Substitutions in a minibinder for a Trametes EF-hand protein

We start with an 86-residue helical minibinder, which sits with its fourth and fifth helices against a helix of the target, an EF-hand domain-containing protein from Trametes. Every structure here is a prediction, and every verdict on binding is computed from those structures, with nothing measured.

The target sequence, possibly one domain of the protein, is: MSFYLKHRNFKVMASIFKISTGDRHSIRWEDFVHTMSALGFRYSTNKGSQRTFKPRRSELKPNFRCHEERQLDAYRQDVIAPKLTAHFGWTASSFKLKQ

The starting binder is: GEEEEEEEEKERFKRLMQRAKELLQSEEMKEKFKKFGLDGEIKSKKKKGKLLYALFDDYDPDKSEEENVEEMKKFLTTYLKALAEQ

A model of the two together, with the target as the first chain:
Amino acid sequence: MSFYLKHRNFKVMASIFKISTGDRHSIRWEDFVHTMSALGFRYSTNKGSQRTFKPRRSELKPNFRCHEERQLDAYRQDVIAPKLTAHFGWTASSFKLKQ
Amino acid sequence: GEEEEEEEEKERFKRLMQRAKELLQSEEMKEKFKKFGLDGEIKSKKKKGKLLYALFDDYDPDKSEEENVEEMKKFLTTYLKALAEQ
């Protein structure tokens, strides 16, 4: 349904999904990992630069795999957004700023 | 040896890349994109390239080629359904 995120994590998802005009910005890998952790995912290494985000509590949710980069630029975010949509059904409307 | 294993991994990766390109260009997938009103996602060279990269970025090295292709089909179907429901 909807996730209510603190500002730090909301900014990450708002950039990835372009929730509002001007929300897109470069994302540090560490901030992406922190946001995924807040959304309920464990983080682990895989082969090479591939990383795995595994749901902590749900066997019904698939693993999400993504290659690590120091900064996720606009192109990488445009690749990541459809992956998150395909794996979890997330869209721009899935995320709200927590007051 | 180890060089042969590296060459086999590279060959497998190349085949998966070709399978993903063929899947995106297939009449079956073109019909699905059109059915959901999302054929714009496949017409743009830029958007198609990003979607192809997404399929590769998601590949599971512990699964067979055929298992990965089946996951690519599920990826595309789930993606289309989610976008159509927005």

Along the binder's fourth helix, K50 forms a salt bridge with target D78, Y53 rests against target Y75, R76 and V79, and A54 meets target K83. Binder D57 pairs with target R76 and K83, and binder D58 hydrogen-bonds to target R65 and H87. From the binder's fifth helix, F75, T78 and Y79 gather around target A86, while the terminal Q86 reaches target T91.

Substitutions are always in the binder. Each variant is built on, and compared with, the template, meaning the best design so far.

We begin with K50Y and A54Y, and the calculation strongly disfavors them. The lysine paired with target D78 and the alanine lay against target K83, but now no reliable binding arrangement emerges. Two added rings may crowd the helix contact, though we cannot separate their effects.

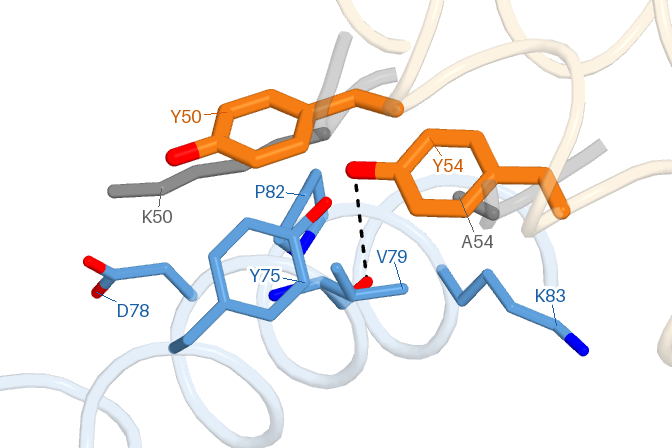
Binder K50Y and A54Y near target Y75, D78, V79, P82 and K83, with old side chains gray, new ones orange and target residues blue. Only one of the repeated predictions is pictured each time, with dashes for its possible hydrogen bonds; the text counts only contacts that most of the models share.

With Y53E, predicted affinity increases. The tyrosine lay across target Y75, R76 and V79, whereas the glutamate touches and hydrogen-bonds to Y75. Nearby, binder A54 trades target K83 for P82, and binder D57 gains contact with target V79. The benefit may come from this resettling of the helix. Y53E enters the template.

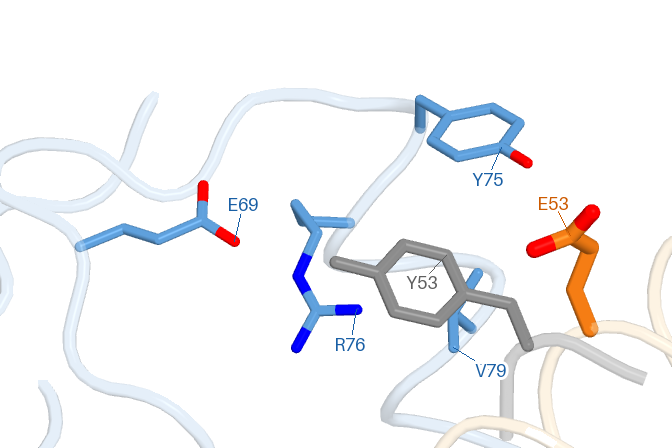
Binder Y53E beside target E69, Y75, R76 and V79.

Next come D58Q and Y59W, which rank far worse, and the model cannot place the binder with confidence. Binder Y59 only grazed target R65, but D58 had a salt bridge to target K83 and a hydrogen bond to H87. Losing that carboxylate is a plausible cause, although the bulky tryptophan could also contribute.

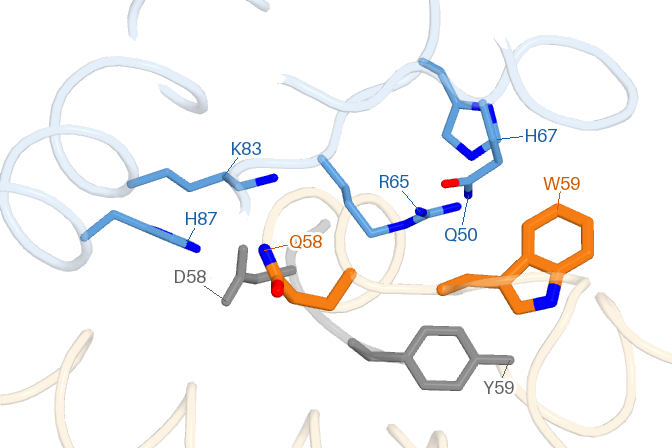
Binder D58Q and Y59W with target Q50, R65, H67, K83 and H87.

For E3G, F13R and T78N together, the predicted effect is positive. Positions 3 and 13, in the binder's first helix, have no lasting contact with the target before or after, and N78 touches target A86 just as the threonine did. The contacts leave the gain unexplained, and all three substitutions go forward.

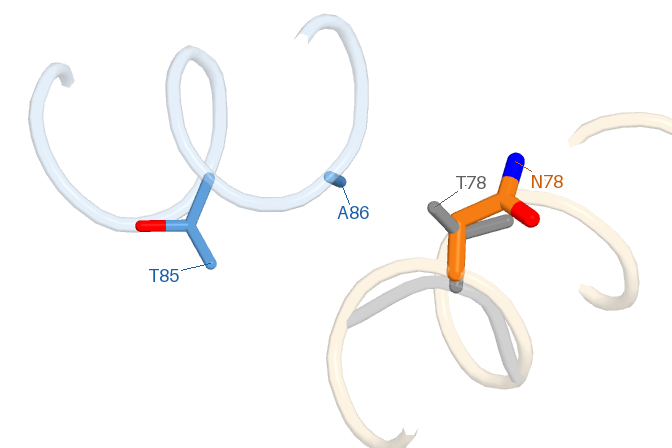
Binder T78N next to target T85 and A86.

Combining K50I, Y59L and E65R weakens the modelled interaction. Binder I50 exchanges the salt bridge for contact along target Y75, D78 and V79, and L59 is out of touch with the target. The binder's new R65 pairs with target E69 but comes close to the like charge of target R76. The binder shifts, costing D58 its backbone hydrogen bond to target R65. Repulsion or displacement may be responsible, and the template stands.

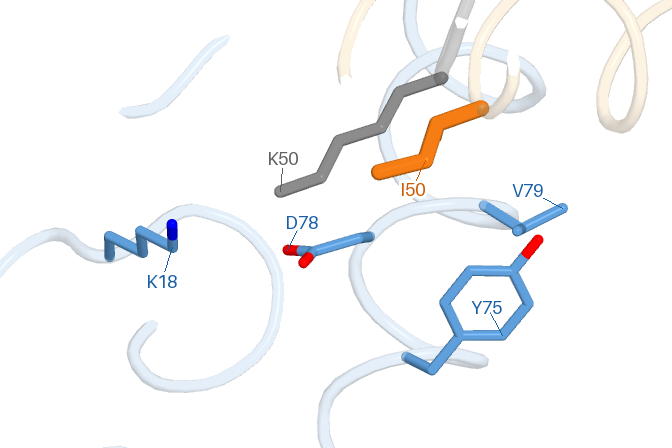
Binder K50I with target K18, Y75, D78 and V79.

Now take D57E alone, which ranks worse. Both salt bridges, to target R76 and K83, survive. However, the glutamate loses contact with target V79, as does binder A54, and binder D58 no longer nestles against target K83. The extra methylene seems to spoil a close fit even with the charge preserved.

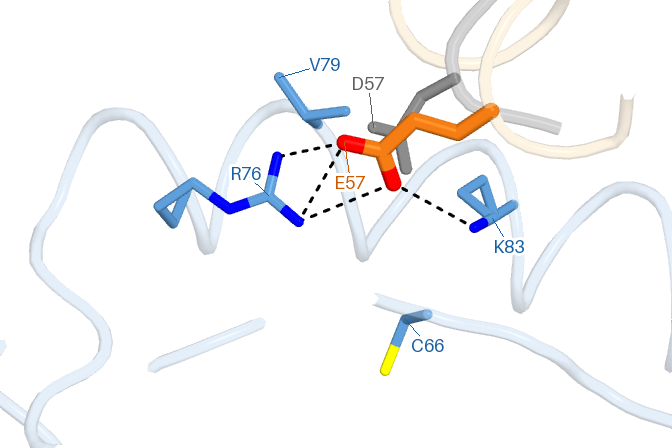
Binder D57E among target C66, R76, V79 and K83.

When E53L, D58E and F75S go in together, predicted affinity decreases sharply. Binder L53 touches target V79 in place of Y75. Binder E58 keeps the salt bridge to target K83 but lets go of R65 and H87. Serine gives up everything the binder's F75 ring covered, namely target P82, K83 and A86. With both helices losing contacts and the binder shifting, no single substitution can be blamed.

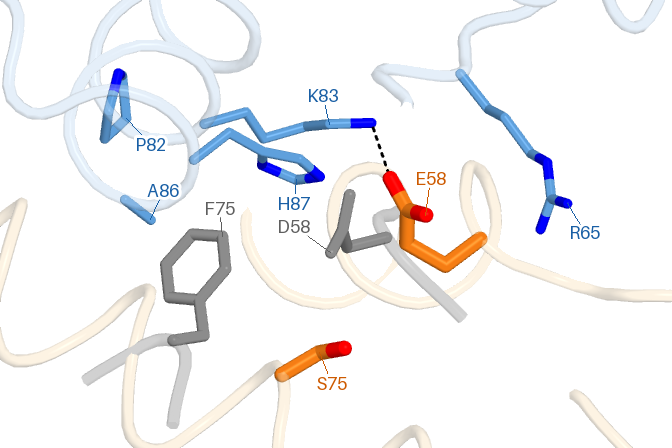
Binder D58E and F75S facing target R65, P82, K83, A86 and H87.

The pair D62Y and Q86T is disfavored by the calculation. In the binder's loop, D62 merely brushed target K47, and the tyrosine finds no stable partner. At the binder's end, threonine still touches target T91 but lacks the glutamine's hydrogen bond, perhaps because it is too short.

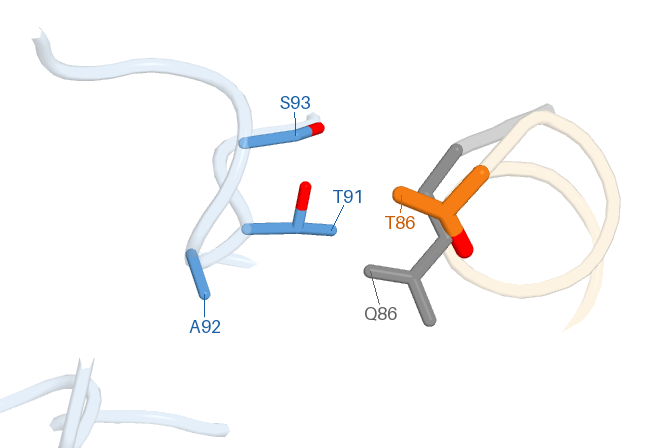
Binder Q86T near target T91, A92 and S93.

Y79Q, on its own, has a large negative predicted effect. The binder's tyrosine lay over target P82, T85 and A86, and with glutamine there is no dependable model of the complex. These small side chains offer a largely nonpolar surface, which a broad ring probably covers much better than a flexible amide.

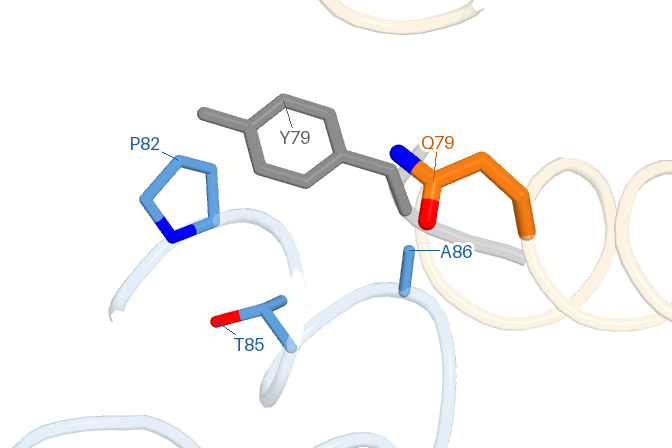
Binder Y79Q against target P82, T85 and A86.

With K50L, D62Y and Y79F, the modelled interaction gets much weaker. Binder F79 keeps the tyrosine's partners, L50 touches target Y75 and D78 without a salt bridge, and Y62 now meets target N46 and K47. Meanwhile binder A54 leaves target V79 and P82, and binder D58 gains a salt bridge to target R65 but loses close contact with H87. The fourth helix may be seated less well, and we cannot tell whether the missing hydroxyl at binder position 79 matters.

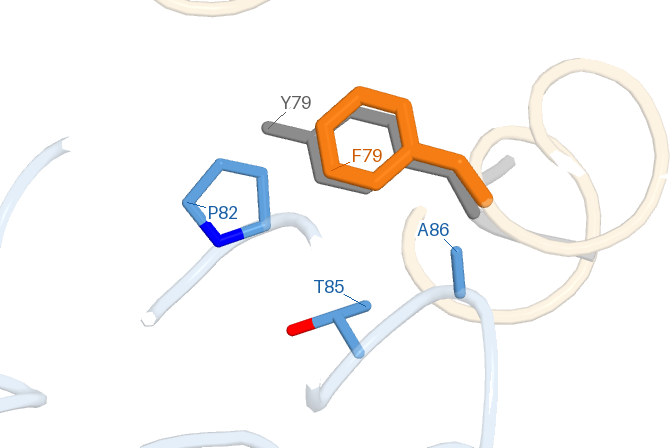
Binder Y79F over target P82, T85 and A86.

E53F leaves the ranking essentially unchanged. The glutamate's hydrogen bond to target Y75 disappears, and the phenylalanine only skims target Y75 and V79. So neither that bond nor simply removing a ring readily explains the earlier gain from Y53E. The template keeps its glutamate.

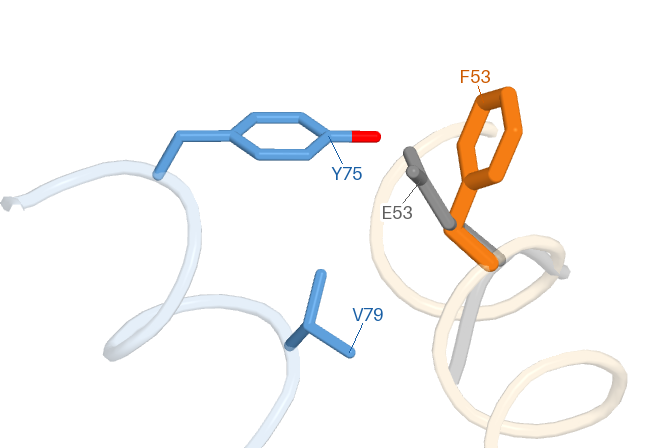
Binder E53F beside target Y75 and V79.

Then we have K50I with L52A, and the calculation favors them. Isoleucine stays against target D78 without the salt bridge, while binder position 52 has no persistent target contact in either form. The salt bridge appears dispensable, but the contacts do not account for the improvement. Since K50I also appeared in a variant that ranked worse, its companions seem to matter. Both substitutions join the template.

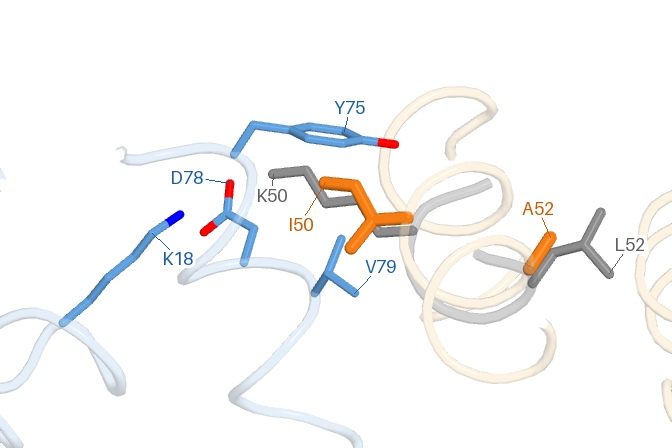
Binder K50I and L52A, with target K18, Y75, D78 and V79.

After A82S, predicted affinity is about the same. The serine keeps the alanine's contact with target G89 and adds a hydrogen bond to the backbone of target T85, while binder D60 loses touch with target R65. A new hydrogen bond may do little more than replace one to water. Alanine stays.

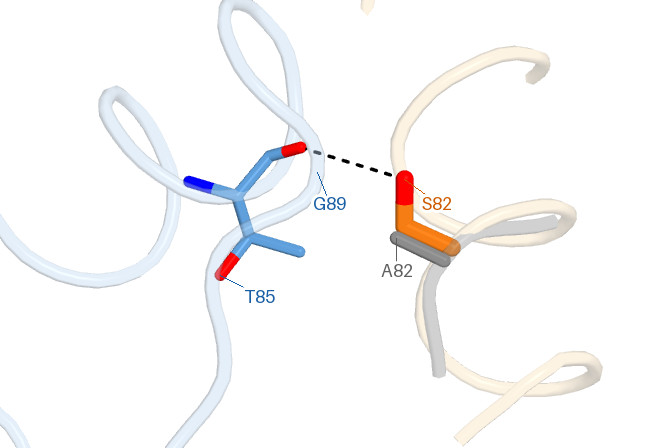
Binder A82S near target T85 and G89.

For D57W with Y79N, the ranking is far worse, and no trustworthy placement is found. Tryptophan removes the carboxylate paired with target R76 and K83, and asparagine removes the ring lying on target P82 and T85. The result echoes Y79Q, so the lost ring might be enough, and the tryptophan's share is unknown.

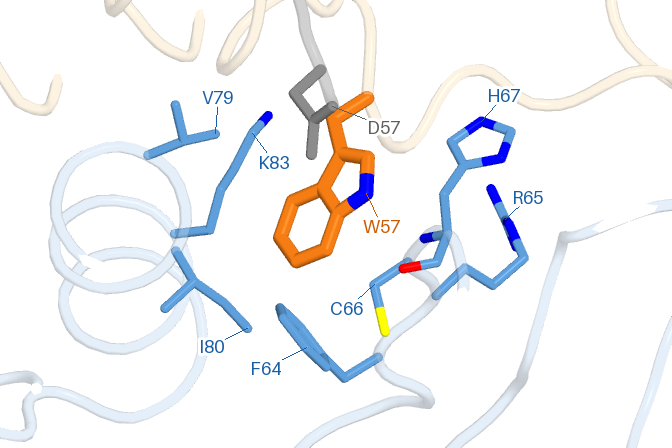
Binder D57W amid target F64, R65, C66, H67, V79, I80 and K83.

The predicted effect of N78I with Q86T is negative. Binder I78 touches target A86 as asparagine did, T86 again lacks the hydrogen bond to target T91, and binder A82 loses contact with target G89. Both variants carrying Q86T rank worse, which suggests that the glutamine is useful, though neither isolates it.

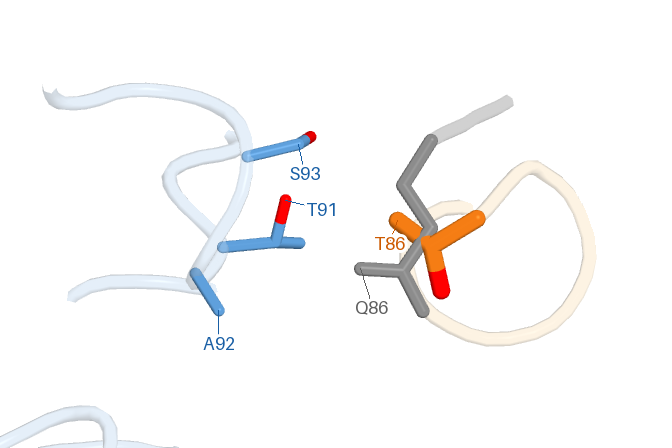
Binder Q86T with target T91, A92 and S93.

With D57N, the modelled interaction holds about steady. The amide gives up the salt bridges but still fits against target V79 and K83 and hydrogen-bonds to K83, while binder E53 takes over the pairing with target R76. Set beside D57E, this suggests that length matters more than charge here, at least when a neighbor can compensate. The template retains aspartate.

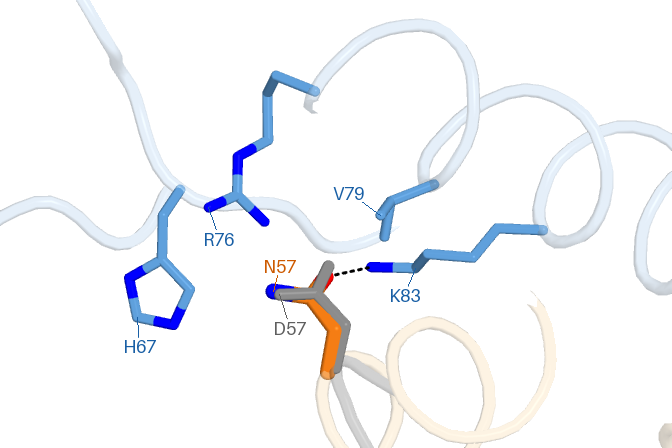
Binder D57N among target H67, R76, V79 and K83.

The best design overall carries E3G, F13R, K50I, L52A, Y53E and T78N. It ranks far better than the start, and its interface is predicted with confidence.

Its sequence is: GEGEEEEEEKERRKRLMQRAKELLQSEEMKEKFKKFGLDGEIKSKKKKGILAEALFDDYDPDKSEEENVEEMKKFLTNYLKALAEQ

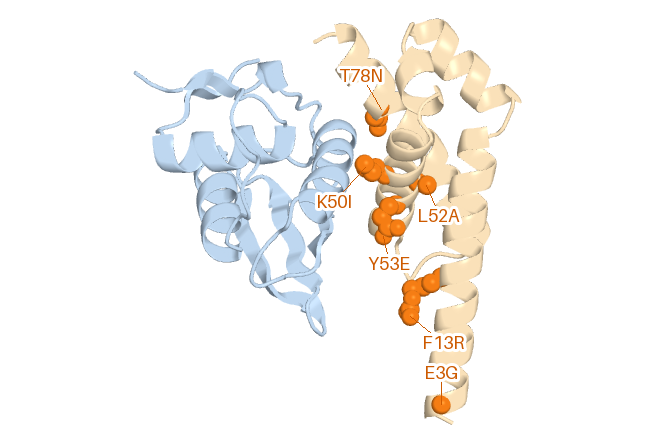
The final complex, with the target pale blue, the binder pale orange and side chains that differ from the start as orange spheres.

So what does this target want? The predictions favor a ring over the patch formed by target P82, T85 and A86. The clearest evidence is for tyrosine at binder position 79, with binder F75 probably helping alongside. They also favor short polar side chains around target K83: aspartate or asparagine at binder position 57, and aspartate at 58, where it also reaches target H87 and R65, although position 58 is only ever changed in combination.

Toward the edges, the preferred design has isoleucine at binder position 50, against target D78, and a small alanine at 54. Glutamate or phenylalanine serves at binder position 53, alanine or serine at 82, and glutamine at 86 supplies a hydrogen bond to target T91. The predictions argue against replacing the binder's Y79 with an amide or lengthening its D57. More tentatively, they discourage adding rings at binder positions 50 and 54 together, or bringing positive charge close to target R76.